# Antibody Fv design against a helix-turn-helix domain protein

The site on this helix-turn-helix domain protein posed a mixed chemical problem. Its helices carried many charged side chains, with acids close to bases, while its loops offered small residues and exposed backbone. A binder had to accommodate both charges and still find surfaces to pack against.

Target sequence: MPAHSPKFLFGKSIRTLREERGYSQEELAERAGLHRNYVGGIERGERNVGLENIVKLAKALSVKSRDLFESLP

Starting antibody Fv: VH: QVQLVQSGAEVKKPGSSVKVSCKASGYTYRNNLINWVRQAPGQGLEWMGEISLYYGNTYYNEKFKAKATITADKSTSTAYMELSSLRSEDTAVYYCARLGPGLIPGFAYWGQGTTVTVSS VL: DIQMTQSPSSLSASVGDRVTITCRASQDVSKYLNWYQQKPGKAPKLLIYYASKLASGVPSRFSGSGSGTDFTFTISSLQPEDIATYFCQQKGRFSWTFGGGTKVEIK

The two are predicted to dock like this:
Amino acid sequence: MPAHSPKFLFGKSIRTLREERGYSQEELAERAGLHRNYVGGIERGERNVGLENIVKLAKALSVKSRDLFESLP
Amino acid sequence: QVQLVQSGAEVKKPGSSVKVSCKASGYTYRNNLINWVRQAPGQGLEWMGEISLYYGNTYYNEKFKAKATITADKSTSTAYMELSSLRSEDTAVYYCARLGPGLIPGFAYWGQGTTVTVSS
Amino acid sequence: DIQMTQSPSSLSASVGDRVTITCRASQDVSKYLNWYQQKPGKAPKLLIYYASKLASGVPSRFSGSGSGTDFTFTISSLQPEDIATYFCQQKGRFSWTFGGGTKVEIK
Repeated sequence: MPAHSPKFLFGKSIRTLREERGYSQEELAERAGLHRNYVGGIERGERNVGLENIVKLAKALSVKSRDLFESLP
Repeated sequence: QVQLVQSGAEVKKPGSSVKVSCKASGYTYRNNLINWVRQAPGQGLEWMGEISLYYGNTYYNEKFKAKATITADKSTSTAYMELSSLRSEDTAVYYCARLGPGLIPGFAYWGQGTTVTVSS
Repeated sequence: DIQMTQSPSSLSASVGDRVTITCRASQDVSKYLNWYQQKPGKAPKLLIYYASKLASGVPSRFSGSGSGTDFTFTISSLQPEDIATYFCQQKGRFSWTFGGGTKVEIK
């Protein structure tokens, strides 16, 4: 598969925004009310993230939910 | 252009409180966090806490959790920090700051600072 | 909490001198270390981020290096406008931590 999957692109967006804020995966997880391993899996493109967890991530990163999809079609 | 404009200097008596404001304008769509940093005379910089202007959620440096209350008014893009039960050691310059764009995990934008002087 | 030890606390140097400032973290912070310049009466200005990357518009005489626990900030040729206090900064778990600062003066 030559194109990056939606999960990979979303995960990269989460990683970029997290790193811009200086958050570790553990810190982002705690701020979002998610498990550290789940955040790690999201960033590696291994998780199909549900809507409510997308909103938790947006709040923890202080962005609108739509900002998490900037790189997706 | 990103700007952070703070309220003016305050002279306060011990035991009183003060509320410093920080109005943000021209900021990027990807970063709505306002950080507060203090600098006592002749001292270094200390991070006090942060607030999301968009959501209002806060995170505090534990050292300042009992002293400072950070709030925001989304409609005016303004963050506030209230310092309670002021003592002479609270005399400092208080800055607001924001993270830079892109992969810059640092405070690229700063307010001009608000001097709070606590004296009898 | 990660403690930052910055040295020296002050220094005097001549125009054109190479100036070196160090910060030591109590724990490994990888390359997550920033450097700021603060002139009297002014807010700090971000100069270096991610240990070695120059912020936009910062002159190339400023540089940073290091990884892990030991970091160095260098002014290759000190200029009169570089009179300031310089601070390192890193992000720990939930908290930002600054070094104690280094006041740089011209002889």

All structures and outcomes here were predicted by a model, and none was tested experimentally. The prefixes H: and L: mark the binder's heavy and light chains, and target residues have no prefix. Numbering is sequential along each chain and follows no antibody scheme. Each step was made from and compared with the reference, the best design up to that point.

1. H:Tyr59→Gly removed a CDR-H2 ring that lay against target Arg31. Predicted binding was weaker, and the substitution was dropped. Glycine made no lasting contact, which suggested that the ring had been a useful surface for the long arginine side chain.

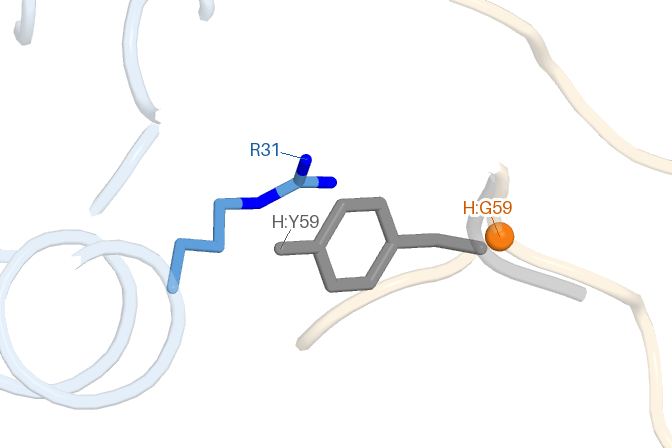
H:Tyr59→Gly beside target Arg31, with the old side chain in gray, the new residue in orange and the target in blue. Only one of the repeated predictions is pictured each time, with dashes for its possible hydrogen bonds; the text goes by what most predictions agree on, which may be fewer bonds.

2. H:Tyr29→His, H:Tyr55→Pro and H:Gly102→Ala were made together. H:Tyr29 had hydrogen-bonded to Glu70, and H:Gly102 had grazed Glu20. H:Tyr55 had covered Ala58, Lys59, Ser62 and Val63 and bonded to the Val63 backbone. The set was predicted to destabilize the complex and was discarded. H:His29 made only glancing contacts, H:Ala102 rested on Glu20, and H:Pro55 reached just Lys59. Losing the broad coverage of H:Tyr55 was a plausible cause, though it was not isolated.

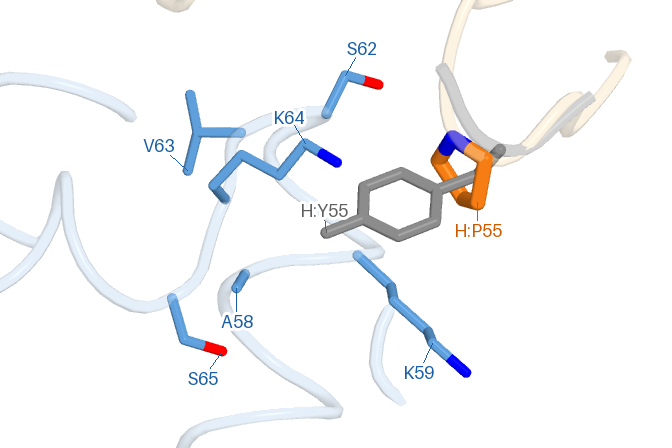
H:Tyr55→Pro with target Ala58, Lys59 and Ser62 through Ser65.

3. This step combined H:Tyr59→Ser, L:Lys91→Val and L:Phe94→Val. H:Tyr59 had contacted Arg31, and L:Phe94 had lain on Glu27 and Glu30. L:Lys91 had touched Gly22 and Tyr23 and formed a salt bridge with Glu27, close to the like charge of Arg31. By the model, the variant was far less likely to bind, so the reference stood. It could not be placed reliably on the target. Removing two rings and a charge pair at once probably cost too much.

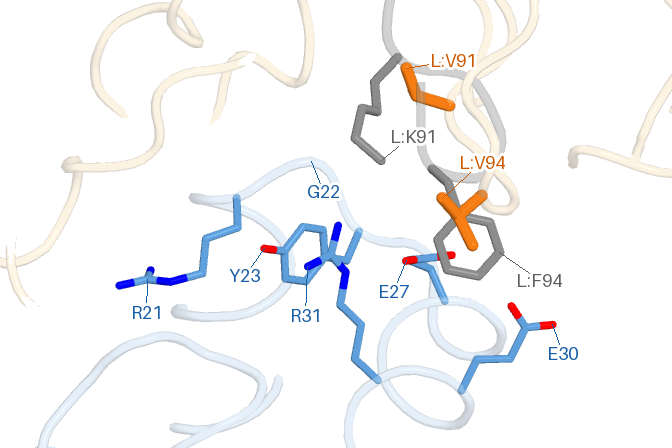
L:Lys91→Val and L:Phe94→Val near target Tyr23, Glu27, Glu30 and Arg31.

4. H:Leu33→Ile altered a residue lying on Arg21 and Ser62, and L:Lys91→Arg altered the salt-bridge partner of Glu27. Predicted binding was about the same, and neither was adopted. Both new residues repeated the old contacts, as might be expected when hydrophobic character and charge are preserved.

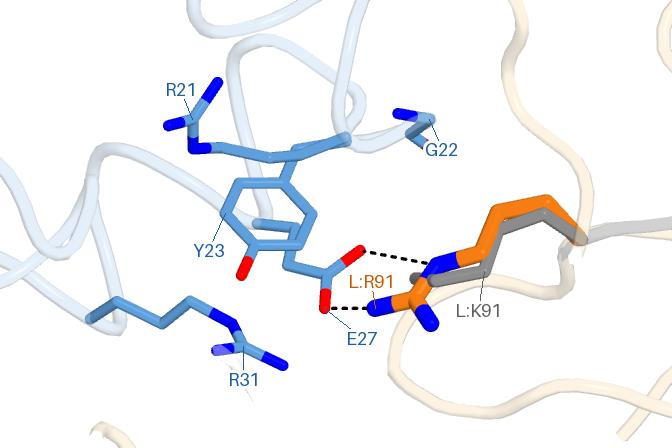
L:Lys91→Arg near target Gly22, Tyr23, Glu27 and Arg31.

5. H:Leu103→Arg put a charge into CDR-H3, where leucine had brushed Thr16 and Glu20. The model found binding about as likely as before, and the reference stayed. Arginine only skimmed the same two residues and formed no salt bridge, which may explain its lack of effect.

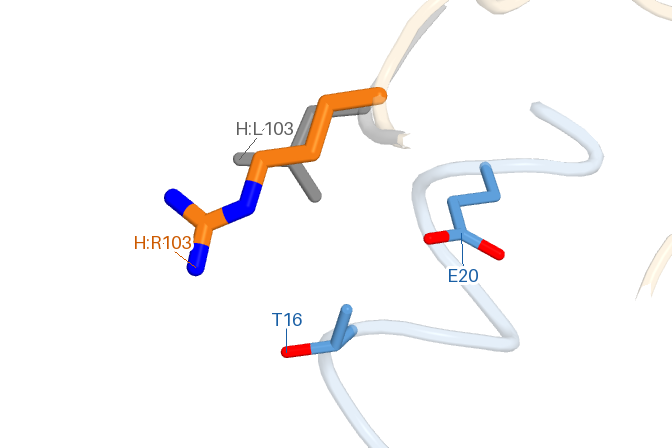
H:Leu103→Arg with target Thr16 and Glu20.

6. H:Glu50→Leu came with L:Gly92→His and L:Phe94→Asn. H:Glu50 had made a hydrogen bond to Tyr23 and a salt bridge with Arg31. L:Gly92 had grazed Glu27, and L:Phe94 had covered Glu27 and Glu30. Predicted binding was much weaker, and all three were dropped. No dependable pose emerged. Loss of the charge pair or the ring, or crowding by histidine, could each have contributed.

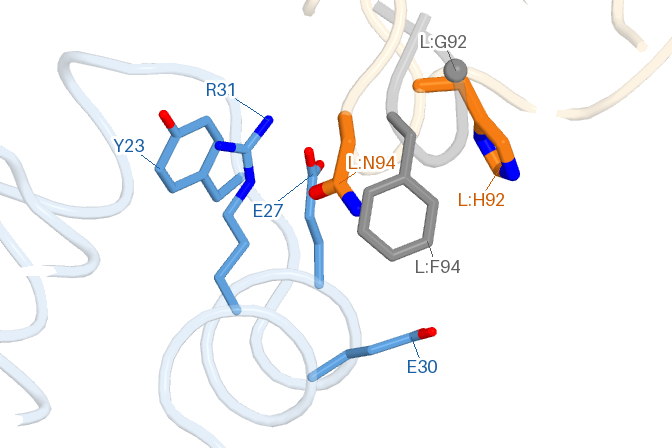
L:Phe94→Asn and L:Gly92→His, overlaid on the reference pose, with target Tyr23, Glu27, Glu30 and Arg31.

7. The substitutions were H:Tyr54→Asn, H:Leu99→Gly and H:Pro105→Thr. The tyrosine had leaned on Lys64 and the leucine on Arg21, while the proline had lightly touched Glu19, Glu20 and Gly22. The predicted stability of the complex hardly changed, and the reference was retained. H:Asn54 hydrogen-bonded to the Ser62 backbone, H:Gly99 had no stable contact, and H:Thr105 stayed peripheral. Either the lost packing mattered little or the new bond offset it.

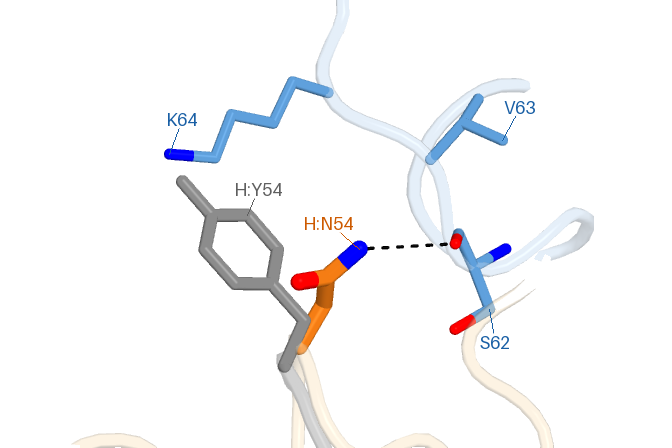
H:Tyr54→Asn with target Ser62, Val63 and Lys64.

8. H:Asn32→Tyr replaced a CDR-H1 residue that had hydrogen-bonded to the Ser62 backbone. It was predicted to stabilize the complex greatly, and the variant became the reference. Tyrosine made a backbone-to-backbone hydrogen bond with Ser62 and lay across Ser62, Val63 and Lys64. Elsewhere, L:Tyr32 met Gly22, and L:Phe94 gained a backbone hydrogen bond with Glu27. The broad ring probably buried loop surface that asparagine could not cover.

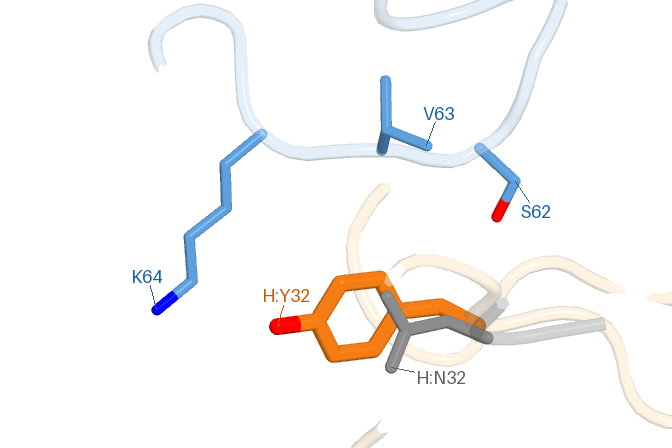
H:Asn32→Tyr with target Ser62, Val63 and Lys64.

9. H:Leu33→Ile and H:Leu103→Arg were paired. In this reference, the two leucines had rested on Ser62 and Glu20, respectively. Predicted binding was stronger, and both substitutions were carried forward. H:Ile33 kept the Ser62 contact, while H:Arg103 hydrogen-bonded to Thr16 and formed a salt bridge with Glu19. Neither had helped in steps 4 and 5, so H:Tyr32 may have shifted the fit enough for arginine to reach these partners. Their separate shares remained unknown.

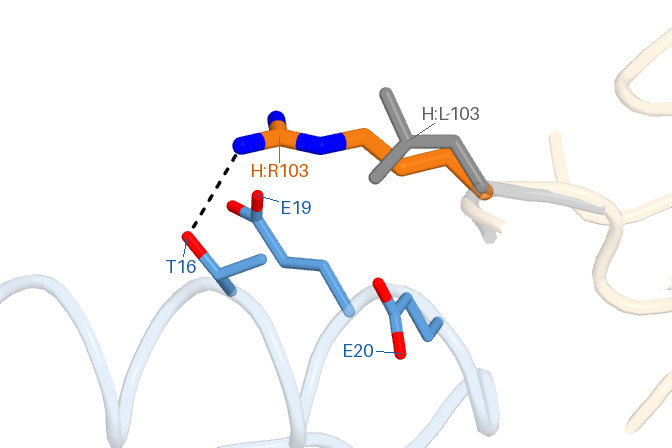
H:Leu103→Arg with target Thr16, Glu19 and Glu20.

10. This step made H:Asn31→Ser, H:Tyr32→Asn and L:Lys91→Arg. H:Asn31 had contacted Arg21, H:Tyr32 had spanned Ser62 to Lys64, and L:Lys91 had paired with Glu27. The model rated binding far less likely, and the set was rejected. H:Ser31 and H:Asn32 kept only faint contacts, and H:Arg103 lost its salt bridge. L:Arg91 behaved like lysine, as in step 4, leaving the missing ring as the likeliest cause.

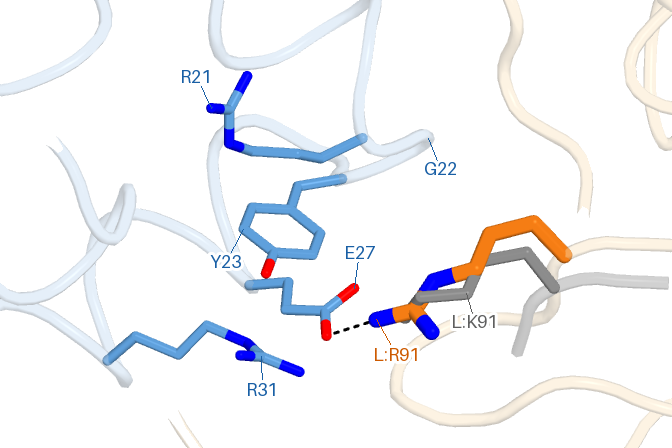
L:Lys91→Arg beside target Gly22, Tyr23, Glu27 and Arg31.

11. H:Leu99→Gln changed a residue lying on Arg21. Alongside it, L:Phe94→Tyr added a hydroxyl to the ring covering Glu27, Glu30 and Arg31. Predicted binding stayed level, and neither was kept. Glutamine hydrogen-bonded to the Glu20 backbone and tyrosine to Glu30, though the ring left Arg31. The new bonds may only have repaid the cost of taking polar groups out of water.

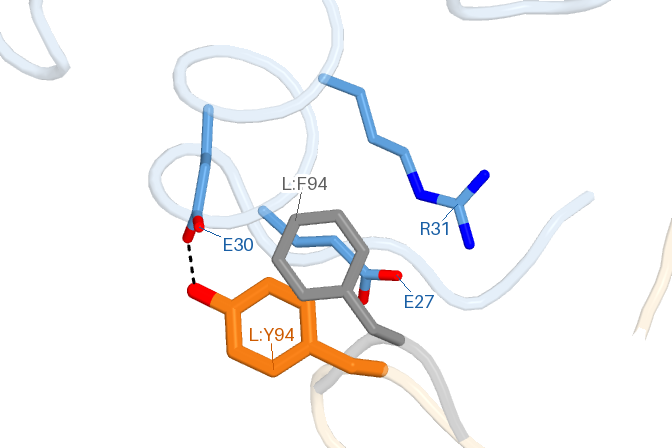
L:Phe94→Tyr with target Glu27, Glu30 and Arg31.

12. H:Tyr32→Ser exchanged the ring over Ser62, Val63 and Lys64 for a small polar group. This was predicted to destabilize the complex severely, so tyrosine stayed. Serine preserved the backbone bond and made further hydrogen bonds to Ser62, but no longer packed along the loop. As a single substitution, it pointed to the ring's coverage as the main contribution of H:Tyr32.

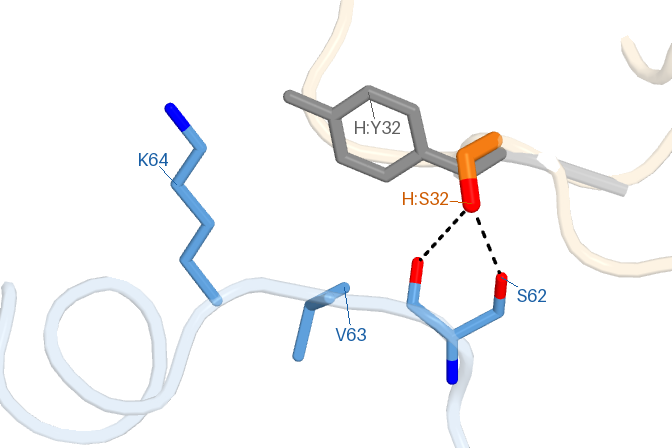
H:Tyr32→Ser with target Ser62, Val63 and Lys64.

13. H:Ile33→Thr introduced a hydroxyl where isoleucine had sat against Ser62. By the model, the variant was about equally likely to bind, and isoleucine was retained. Threonine hydrogen-bonded to Ser62, while H:Tyr32 lost its packing on that residue, apparently an even trade.

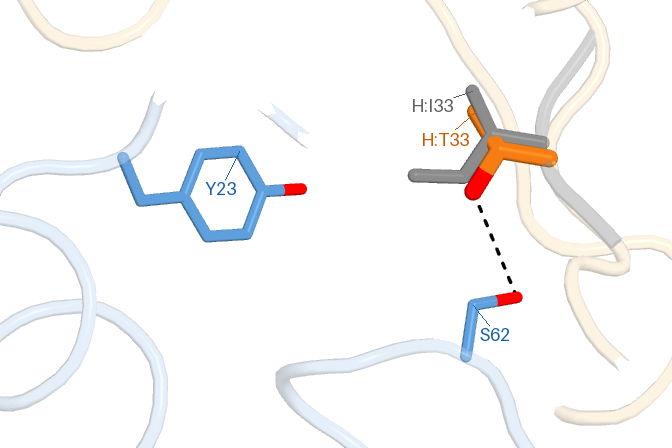
H:Ile33→Thr with target Tyr23 and Ser62.

14. H:Tyr32→Gln and L:Phe94→Tyr altered two rings, the first lying on Ser62 to Lys64 and the second on Glu27, Glu30 and Arg31. Much weaker binding was predicted, and both were dropped. H:Gln32 merely brushed Ser62, while L:Tyr94 hydrogen-bonded to Glu30. Since L:Tyr94 had been tolerated in step 11, the loss probably came from the heavy chain.

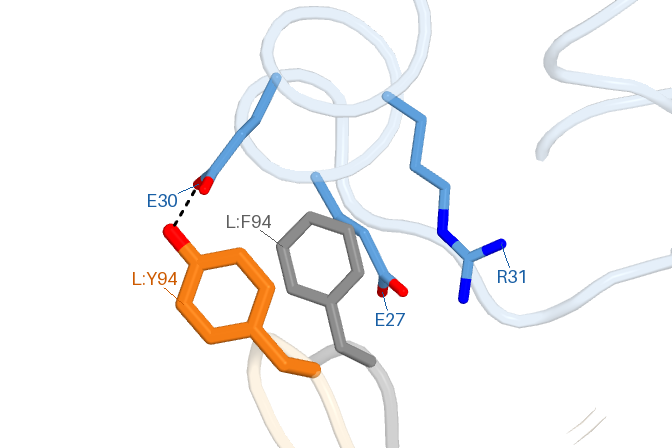
L:Phe94→Tyr beside target Glu27, Glu30 and Arg31.

15. H:Tyr29→Lys, H:Pro105→Ile and L:Ala55→Gln were made together. In this reference, H:Tyr29 and L:Ala55 had no persistent target contact, and H:Pro105 had skimmed Glu19 through Gly22. The set was predicted to stabilize the complex and was adopted. H:Ile105 settled against Gly22, which L:Tyr32 and L:Lys91 no longer covered, and H:Arg103 gained packing on Glu19. H:Lys29 grazed Val63 and Asp67, and L:Gln55 stayed off the target. A closer fit over the glycine or attraction to Asp67 may have helped, but no substitution was isolated.

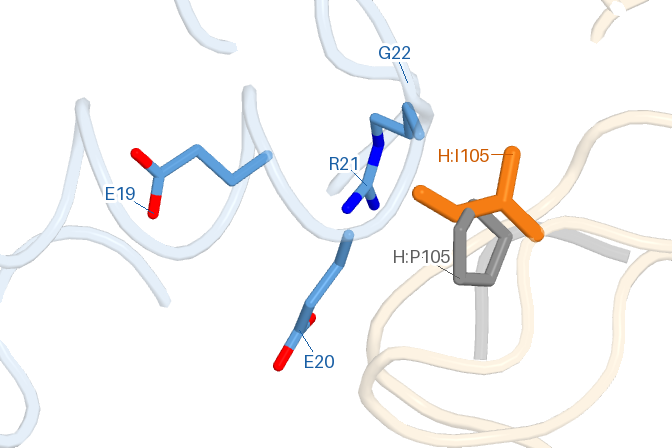
H:Pro105→Ile with target Glu19, Glu20, Arg21 and Gly22.

The design from step 15 was the best overall, with predicted binding far stronger than at the start. It carried H:Tyr29→Lys, H:Asn32→Tyr, H:Leu33→Ile, H:Leu103→Arg, H:Pro105→Ile and L:Ala55→Gln.

Final Fv: VH: QVQLVQSGAEVKKPGSSVKVSCKASGYTKRNYIINWVRQAPGQGLEWMGEISLYYGNTYYNEKFKAKATITADKSTSTAYMELSSLRSEDTAVYYCARLGPGRIIGFAYWGQGTTVTVSS VL: DIQMTQSPSSLSASVGDRVTITCRASQDVSKYLNWYQQKPGKAPKLLIYYASKLQSGVPSRFSGSGSGTDFTFTISSLQPEDIATYFCQQKGRFSWTFGGGTKVEIK

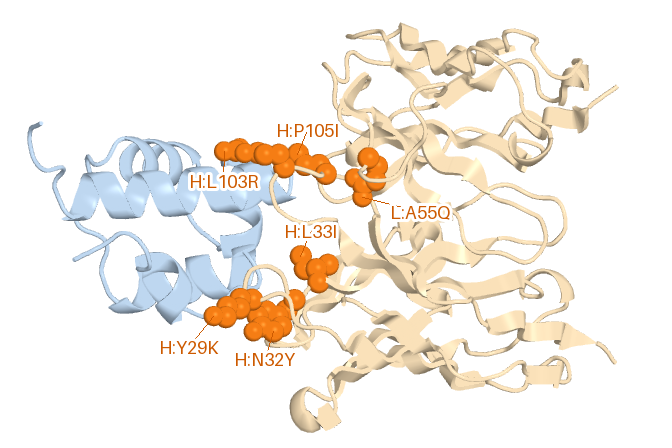
The final complex, with the target in pale blue, the binder in pale orange and the side chains changed from the start as orange spheres.

Above all, the predictions favored aromatic coverage of the target's Ser62 to Lys64 loop. H:Tyr32 was the clearest case, as designs with asparagine, serine or glutamine there fared far worse. They also favored keeping H:Tyr59 against Arg31 and, on evidence from combined substitutions only, H:Tyr55 beside the loop and a ring at L:94.

Around these rings, the favored design matched charges: H:Arg30 with Glu20, H:Glu50 with Arg31, H:Arg103 with Glu19, L:Lys91 with Glu27, and L:Arg93 with Glu26 and Glu30. These pairs were not shown individually to be necessary, and H:Arg103 accompanied a gain only once H:Tyr32 was present. A hydrophobic residue at H:105 appeared to suit Gly22. H:33 accepted leucine, isoleucine or threonine, and L:91 accepted lysine or arginine. The predictions argued against shrinking the main rings, removing a ring and a salt bridge together, or counting on extra hydrogen bonds to replace the packing of H:Tyr32.